Researcher: The target is a SnoaL-like domain-containing protein from Gammaproteobacteria, and the binder is an 81-residue minibinder.

Target sequence: MTQEQILAACKAGISAWQQAFNSQDAAGCAAQYAEGTVMEARPFGTFTGREEIQAFWQNIMDQGFSDVDYTDVKWEKIGDNGYLLTASWTMNKAFGVVHNEHWTIQEDGKARLIADDFEVQGER

Starting binder: QEEVTDRLLRLYRRLRREGYSSREIARILERAVEREVARRSGERRKSRLRILYLAAWYRFRKRDPEVAEYFKRLKEEAKRQ

Computed backbone of the complex, before any changes:
Amino acid sequence: MTQEQILAACKAGISAWQQAFNSQDAAGCAAQYAEGTVMEARPFGTFTGREEIQAFWQNIMDQGFSDVDYTDVKWEKIGDNGYLLTASWTMNKAFGVVHNEHWTIQEDGKARLIADDFEVQGER
Amino acid sequence: QEEVTDRLLRLYRRLRREGYSSREIARILERAVEREVARRSGERRKSRLRILYLAAWYRFRKRDPEVAEYFKRLKEEAKRQ
Repeated sequence: MTQEQILAACKAGISAWQQAFNSQDAAGCAAQYAEGTVMEARPFGTFTGREEIQAFWQNIMDQGFSDVDYTDVKWEKIGDNGYLLTASWTMNKAFGVVHNEHWTIQEDGKARLIADDFEVQGER
Repeated sequence: QEEVTDRLLRLYRRLRREGYSSREIARILERAVEREVARRSGERRKSRLRILYLAAWYRFRKRDPEVAEYFKRLKEEAKRQ
């Protein structure tokens, strides 16, 4: 894959995550993570693997959080087949940041998260 | 760095070993959460505090439902301010 193709795949990955969240589809959110991925969801804690990650997003949705949007998005190349994402984000009732999300091309040609570190900074 | 809710869990486990009730522990944990926002005021304090109460509720929801419910009530009270 070209560098441009890899970046486009990473952007498609976060778009798929956003669409899943905005459809209240916790399984769709979890599908954007590679197996065994560690998600640091500050200040809630650390979640490992798709089952724990899905449960976290389901509980967040059950608490009435919806409508995620990204701003100040920055992509930085890492390794031969991945990108690091930093961003700000808002939801209907919250705001925060992505400290670092590592998207990488998987064996099936799709980009998935292999590490995630984000923070919920406040309610709005 | 150690997250707020990881510190709360460590404190919870120590207090449980020392024989404190869930209600006593919840009050102590509340003070620990309030210290996290001690340098904030106004809406910034309320905004952060509501997230920390939610995170505490989440962390304790299966482990100690009485502690979790205590934080759920605090979050509801903070929302009305």

Where do they meet?

Modeller: At the target's Pro43 loop and flanking strands, a helix bearing Asn59 and Gln63, and a strand ending near Glu123. All structures and binding outcomes here are computed, not measured. Substituted residues are the binder's, and the residues they touch are the target's. Each variant is compared with the reference, the best design so far.

Researcher: Ser47 hydrogen-bonds to target Glu123, and Arg50 salt-bridges it. Would threonine in place of Ser47 and asparagine in place of Arg50 loosen the grip?

Modeller: No, the predicted grip stays about the same. The binder shifts and its Arg40 takes over the salt bridge, perhaps compensating.

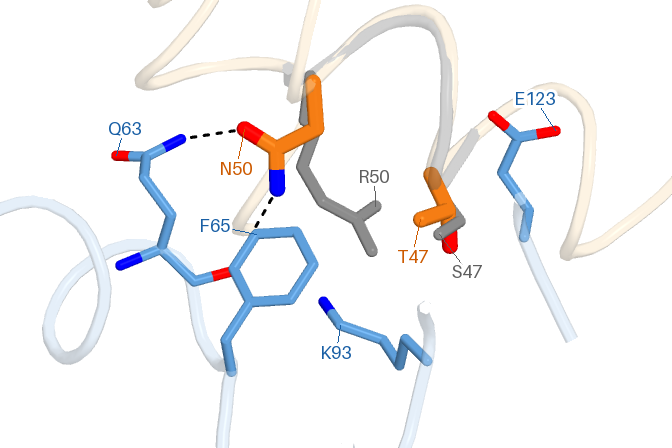
Thr47 and Asn50 (orange) replace serine and arginine (gray, overlaid on the new pose) near target Lys93 and Glu123 (blue). Dashes in these pictures mark polar contacts in a single prediction; a bond that most other predictions lack is treated as absent in the text.

Researcher: Ile51 rests on target Pro43, Val120, Gly122 and Glu123, and Ala55 on Pro43 and Phe44. True or false: tyrosine in place of Ile51 with tryptophan in place of Ala55 favors binding.

Modeller: False; predicted binding suffers greatly. No reliable pose emerges, suggesting overcrowding.

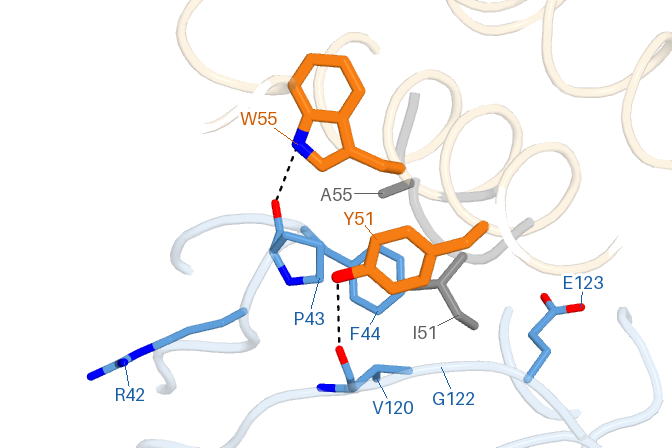
Substitutions to Tyr51 and Trp55, with target Pro43, Phe44 and Val120.

Researcher: Glu3 salt-bridges target Arg42, while Arg40 has no lasting contact. How do serine in place of Glu3 and leucine in place of Arg40 change affinity?

Modeller: They are predicted to raise it, making this the reference. Ser3 hydrogen-bonds to Pro43's backbone, a plausible cause, though Leu40 could help without touching the target.

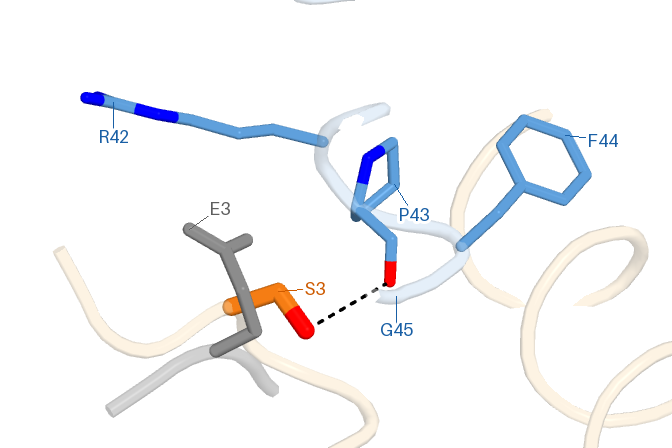
Substitution to Ser3, with target Arg42 and Pro43.

Researcher: Gain, loss or no change from leucine in place of that hydrogen-bonding Ser3 and isoleucine in place of Ala55, against target Pro43 and Phe44?

Modeller: A large predicted loss, with no dependable pose. Again, position 55 may lack room.

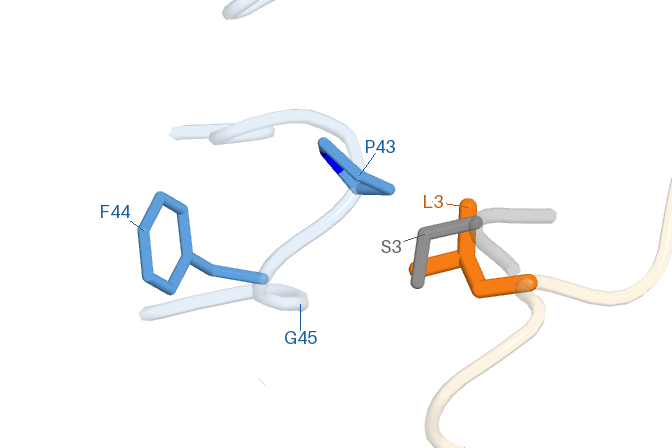
Substitution to Leu3, with target Pro43 and Gly45.

Researcher: Tyr58 lies against target Phe44, Phe47, Phe56 and Asn59, and Lys75 pairs with Glu123. With glutamate in place of Tyr58 and arginine in place of Lys75, does the binder hold as well?

Modeller: No, it is expected to hold less well. Glu58 hydrogen-bonds to Asn59 and Gln63 but leaves the phenylalanines, probably a poor trade. Arg75 keeps the bridge but nears positive Lys93.

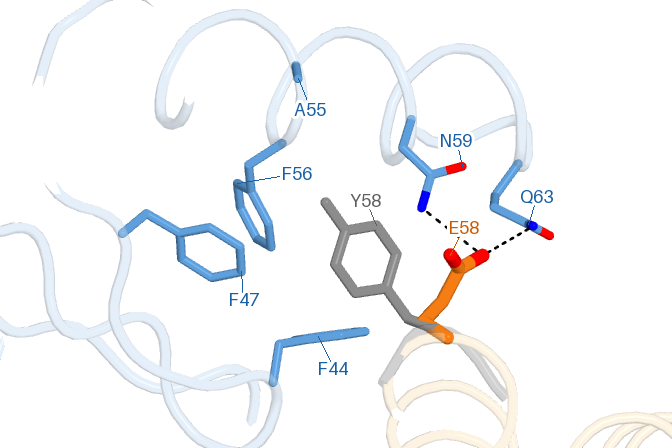
Substitution to Glu58, with target Phe44, Asn59 and Gln63.

Researcher: Would leucine in place of Ser3, on target Pro43, and phenylalanine in place of Tyr58, on the aromatic patch, loosen the grip?

Modeller: No, the modelled grip tightens, and both carry forward. Leu3 meets Arg42 and Gly45, and Phe58 keeps tyrosine's partners. Binder Gln1 and Arg61 add hydrogen bonds. Leucine's success here suggests Ile55 caused the earlier loss.

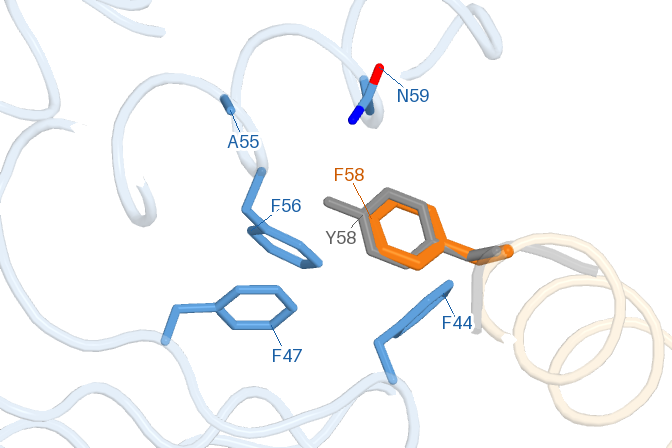
Substitution to Phe58, with target Phe44, Phe47 and Phe56.

Researcher: True or false: serine in place of Leu3, beside target Arg42, with valine in place of Ile51, between Pro43 and Val120, favors binding.

Modeller: False; predicted binding falls sharply. Ser3 returns to Pro43, and binder Gln1 releases Arg42. Val51 keeps the same partners, though perhaps less snugly.

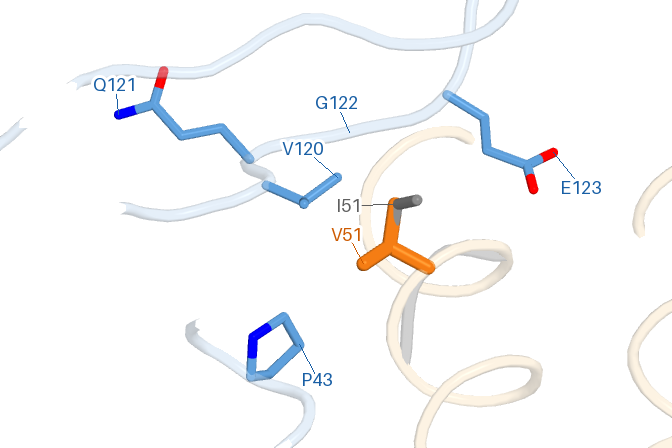
Substitution to Val51, with target Pro43 and Val120.

Researcher: Leu52 touches target Pro43, and Arg61 hydrogen-bonds to Asn59. How do valine in place of Leu52 and lysine in place of Arg61 change affinity?

Modeller: They probably leave it unchanged, by the predictions. Both contacts fade, possibly offset by new ones from binder Leu3, Phe58 and Arg59. The reference stays.

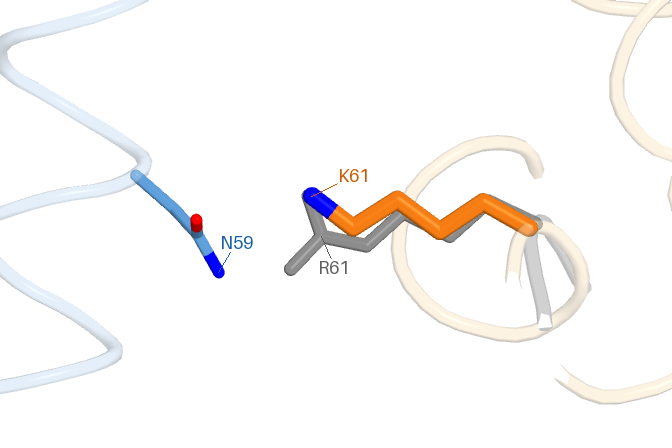
Substitution to Lys61, with target Asn59.

Researcher: Ile51 spans target Pro43 and the Val120 strand, and Trp57 covers Gln63. Gain, loss or no change from alanine in place of Ile51 and leucine in place of Trp57?

Modeller: A heavy computed loss. Ala51 reaches only Gly122 and Leu57 just grazes Gln63, so lost packing is the likely cause.

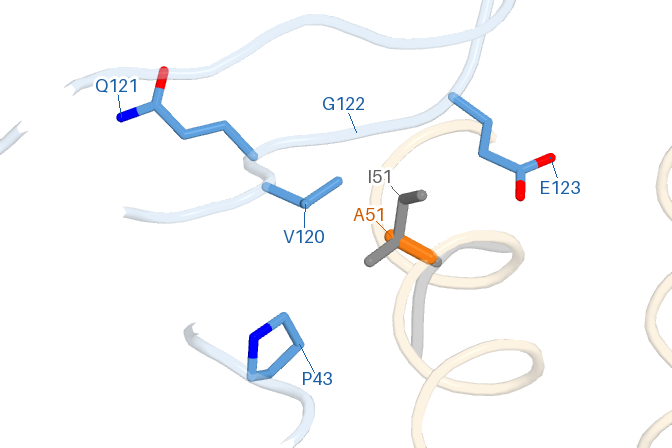
Substitution to Ala51, with target Pro43 and Gly122.

Researcher: Thr5 hydrogen-bonds to the target backbone at Pro43 and Phe44, and Phe58 covers the aromatic patch. Does the hold survive tryptophan in place of Thr5 and valine in place of Phe58?

Modeller: No, the predicted hold is far weaker. Trp5 leans on Phe44 without those bonds, and Val58 misses Phe47 and Asn59. Either could be costly.

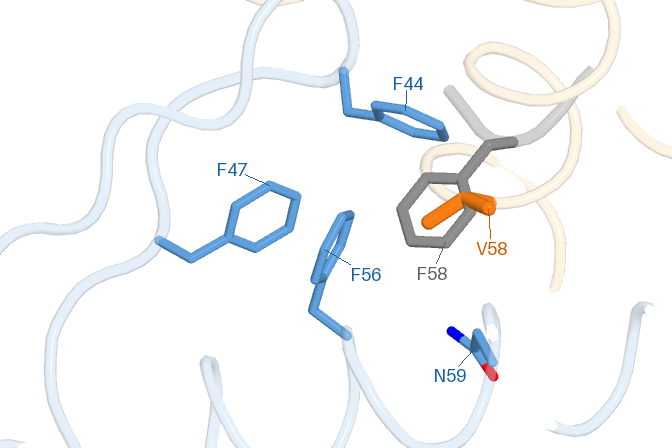
Substitution to Val58, with target Phe44, Phe47 and Phe56.

Researcher: Gln1's backbone bonds to target Arg42. Would arginine in place of both Gln1 and the backbone-binding Thr5 loosen the grip?

Modeller: Yes, the modelled grip loosens. Arg5 salt-bridges Glu40, apparently too little to repay the contacts lost at binder positions 1, 3 and 5.

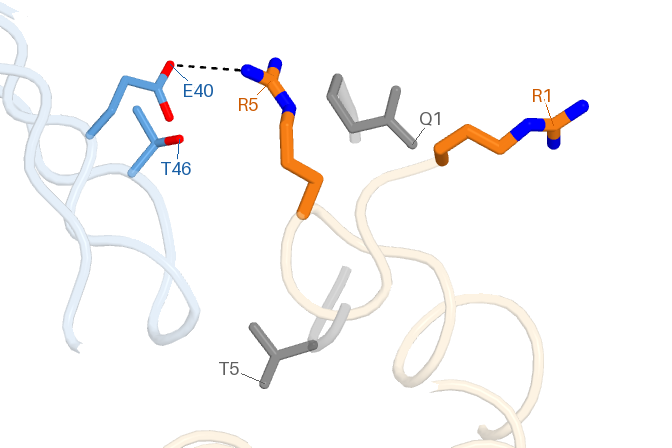
Substitutions to Arg1 and Arg5, old binder overlaid on the new pose, with target Glu40 and Thr46.

Researcher: True or false: threonine in place of Arg61, bonded to target Asn59, with histidine in place of Lys75, paired with Glu123, favors binding.

Modeller: False; it is predicted to disfavor binding. Thr61 loses Asn59, and the mostly neutral histidine offers Glu123 only a hydrogen bond, probably a weaker link.

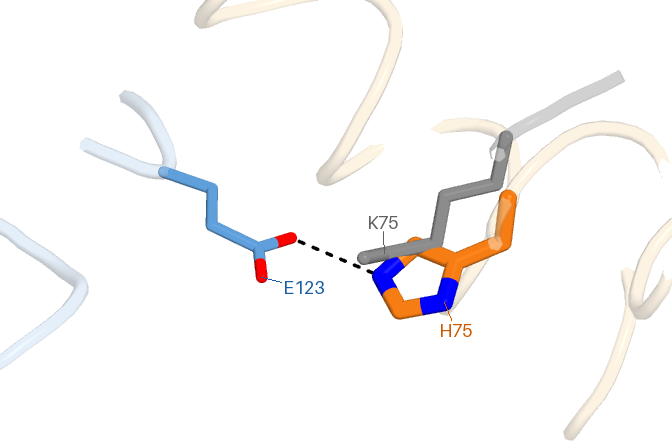
Substitution to His75, with target Glu123.

Researcher: How does affinity change with tyrosine in place of Ala55, against target Pro43 and Phe44, and histidine in place of Arg61, on Asn59?

Modeller: Predicted affinity drops steeply, and the pose is uncertain. That has accompanied three different enlargements of binder Ala55, suggesting a tight space.

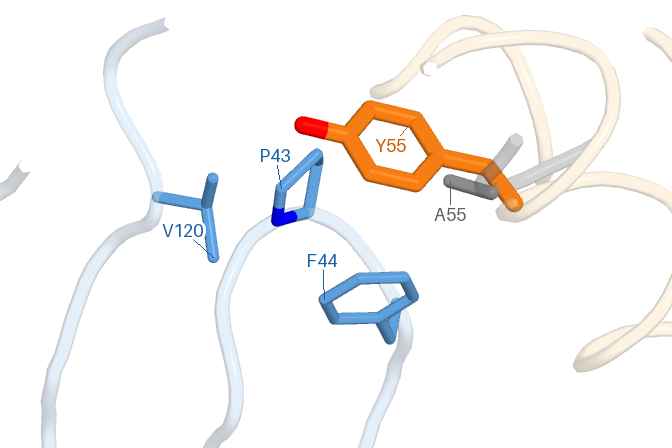
Substitution to Tyr55, with target Pro43 and Phe44.

Researcher: Gain, loss or no change from tyrosine in place of Phe58, on the aromatic patch, and glutamine in place of Arg59, which brushes target Phe44?

Modeller: Essentially no predicted change, so the reference stands. Both positions keep their partners, and either ring seems acceptable here.

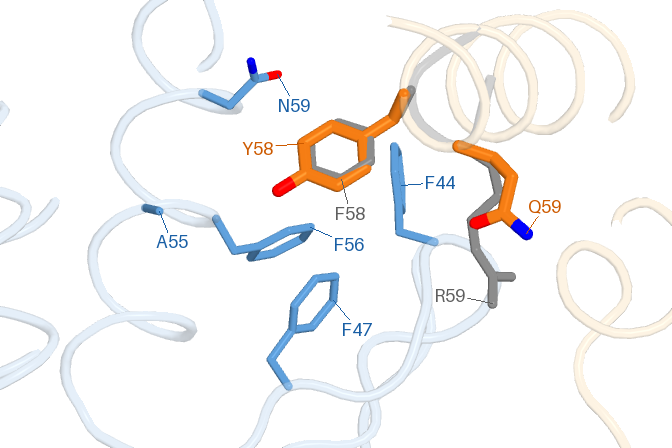
Substitutions to Tyr58 and Gln59, with target Phe44 and Phe47.

Researcher: With glycine in place of Thr5, bonded to target Pro43 and Phe44, and glutamate in place of Arg61, bonded to Asn59, does the binder hold as well?

Modeller: Yes, and the predicted hold improves, making this the reference. Gly5 bonds backbone to backbone with Pro43, and Glu61 keeps Asn59. Binder Leu3 and Val4 gain packing, perhaps because glycine allows a closer approach, though neither substitution is isolated.

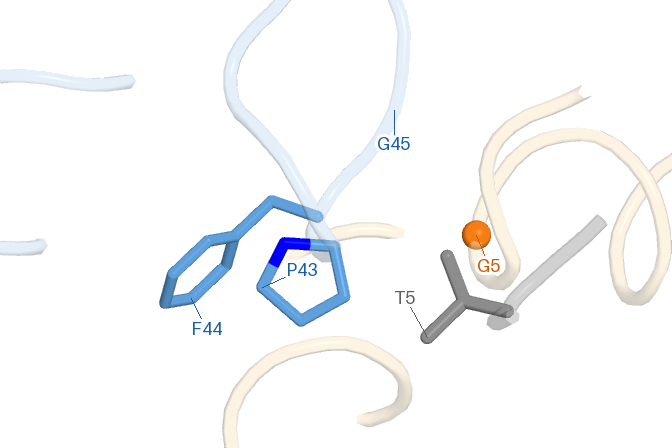
Substitution to Gly5, with target Pro43 and Phe44.

Researcher: Val4 now touches target Pro43, while Arg59 reaches Phe47 and Thr46's backbone. Would tryptophan in place of Val4 and asparagine in place of Arg59 loosen the grip?

Modeller: Yes, the computed grip loosens. Trp4 adds no partners, and the shorter Asn59 bonds to Phe44's backbone instead. Losing arginine's reach may matter.

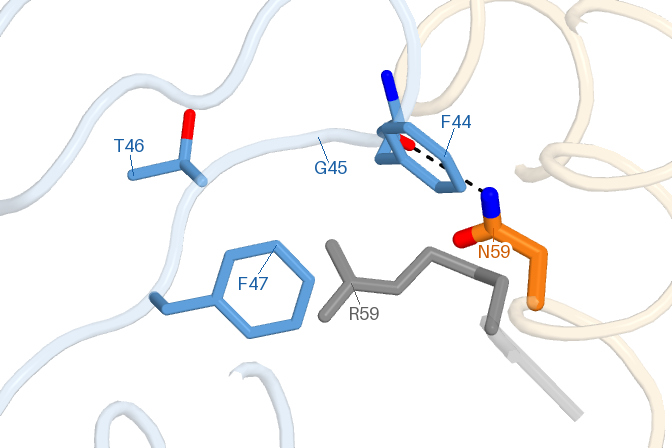
Substitution to Asn59, with target Phe44, Thr46 and Phe47.

Researcher: Leu3 now contacts target Glu40, Ala41, Arg42 and Gly45, and Phe58 reaches Ile60 and Gln63. True or false: glutamate in place of Leu3 with tyrosine in place of Phe58 favors binding.

Modeller: False; predicted binding is much worse. Glu3 salt-bridges Arg42 but approaches Glu40 and Asp117, which probably repel it. Tyr58 trades Ile60 and Gln63 for Phe47 and may contribute.

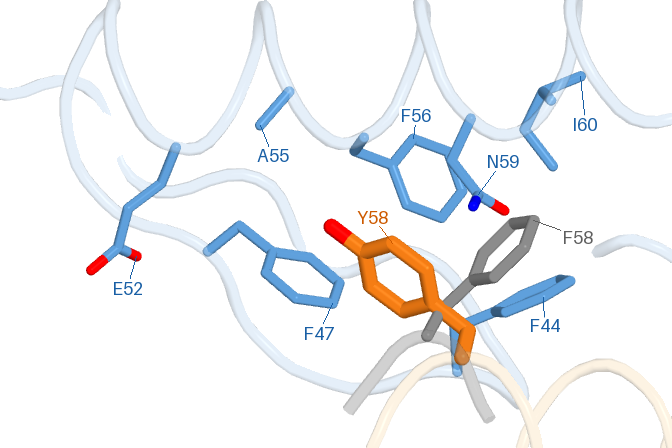
Substitution to Tyr58, with target Phe47, Phe56 and Ile60.

Researcher: Leu54 nestles among target Phe44, Gln63 and Phe65. How do threonine in place of Leu54 and isoleucine in place of Val4, on Pro43, change affinity?

Modeller: They are expected to lower it greatly. Ile4 keeps Pro43, but Thr54 only skims Phe44, probably leaving a hydrophobic hollow unfilled.

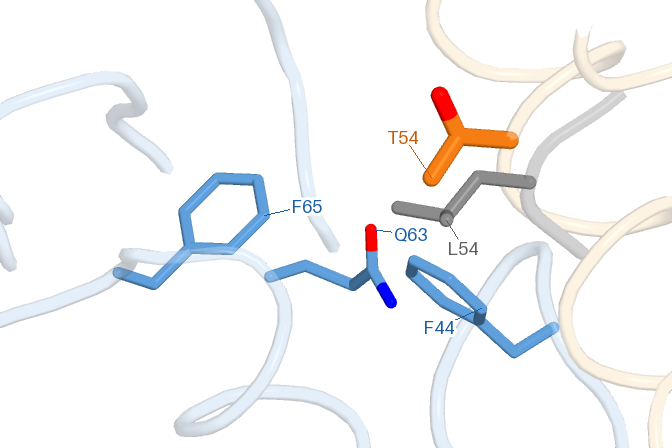
Substitution to Thr54, with target Phe44, Gln63 and Phe65.

Researcher: Gain, loss or no change from leucine in place of Gln1, now grazing target Arg42, and valine in place of Arg50, salt-bridged to Glu123?

Modeller: A large predicted loss. Leu1's backbone bonds to Arg42, while Val50 touches Glu123 without pairing charges. The missing bridge may explain it: when asparagine was tolerated here, binder Arg40 stood in, and that residue is now leucine.

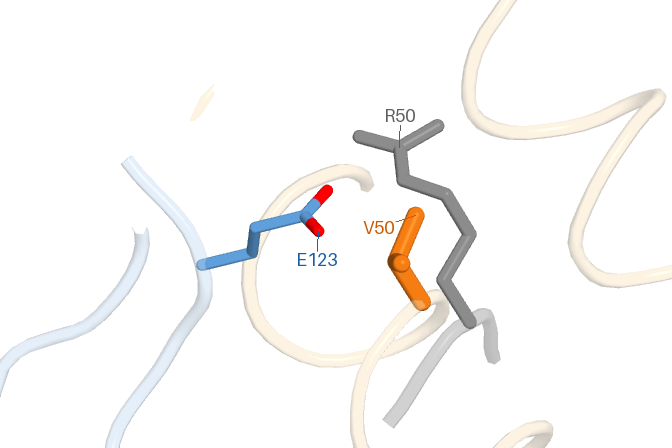
Substitution to Val50, with target Glu123.

Researcher: Which design comes out best?

Modeller: The one carrying Leu3, Gly5, Leu40, Phe58 and Glu61. It is predicted to bind far better than the start, with a confidently modelled interface.

Final binder: QELVGDRLLRLYRRLRREGYSSREIARILERAVEREVARLSGERRKSRLRILYLAAWFRFEKRDPEVAEYFKRLKEEAKRQ

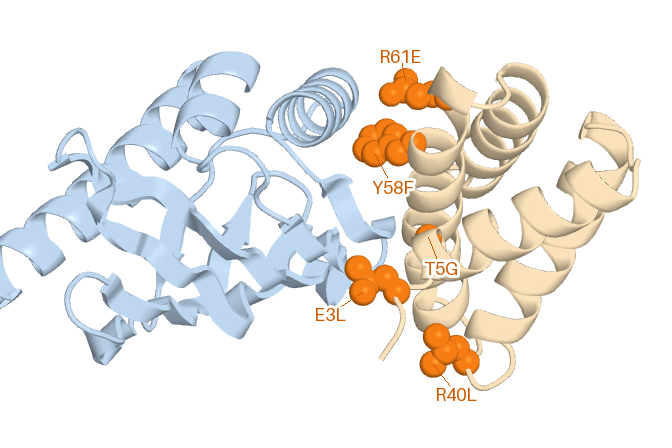
The final complex, with the target pale blue, the binder pale orange and side chains that differ from the start as orange spheres.

Researcher: What does this target want from a binder?

Modeller: The predictions favor a helix that lays fitted hydrophobic side chains over target Pro43 and the nearby phenylalanines: isoleucine at binder position 51, leucine at 54, a small alanine at 55 and an aromatic ring at 58. At the edges, they favor leucine at 3, glycine at 5, a hydrogen-bonding side chain at 61 that reaches target Asn59, and positive charge facing target Glu123.

Because substitutions came in pairs, these preferences are inferred. They argue against bulk at 55, smaller side chains at 51, 54 or 58, negative charge at 3, and giving up a Glu123 salt bridge without a replacement.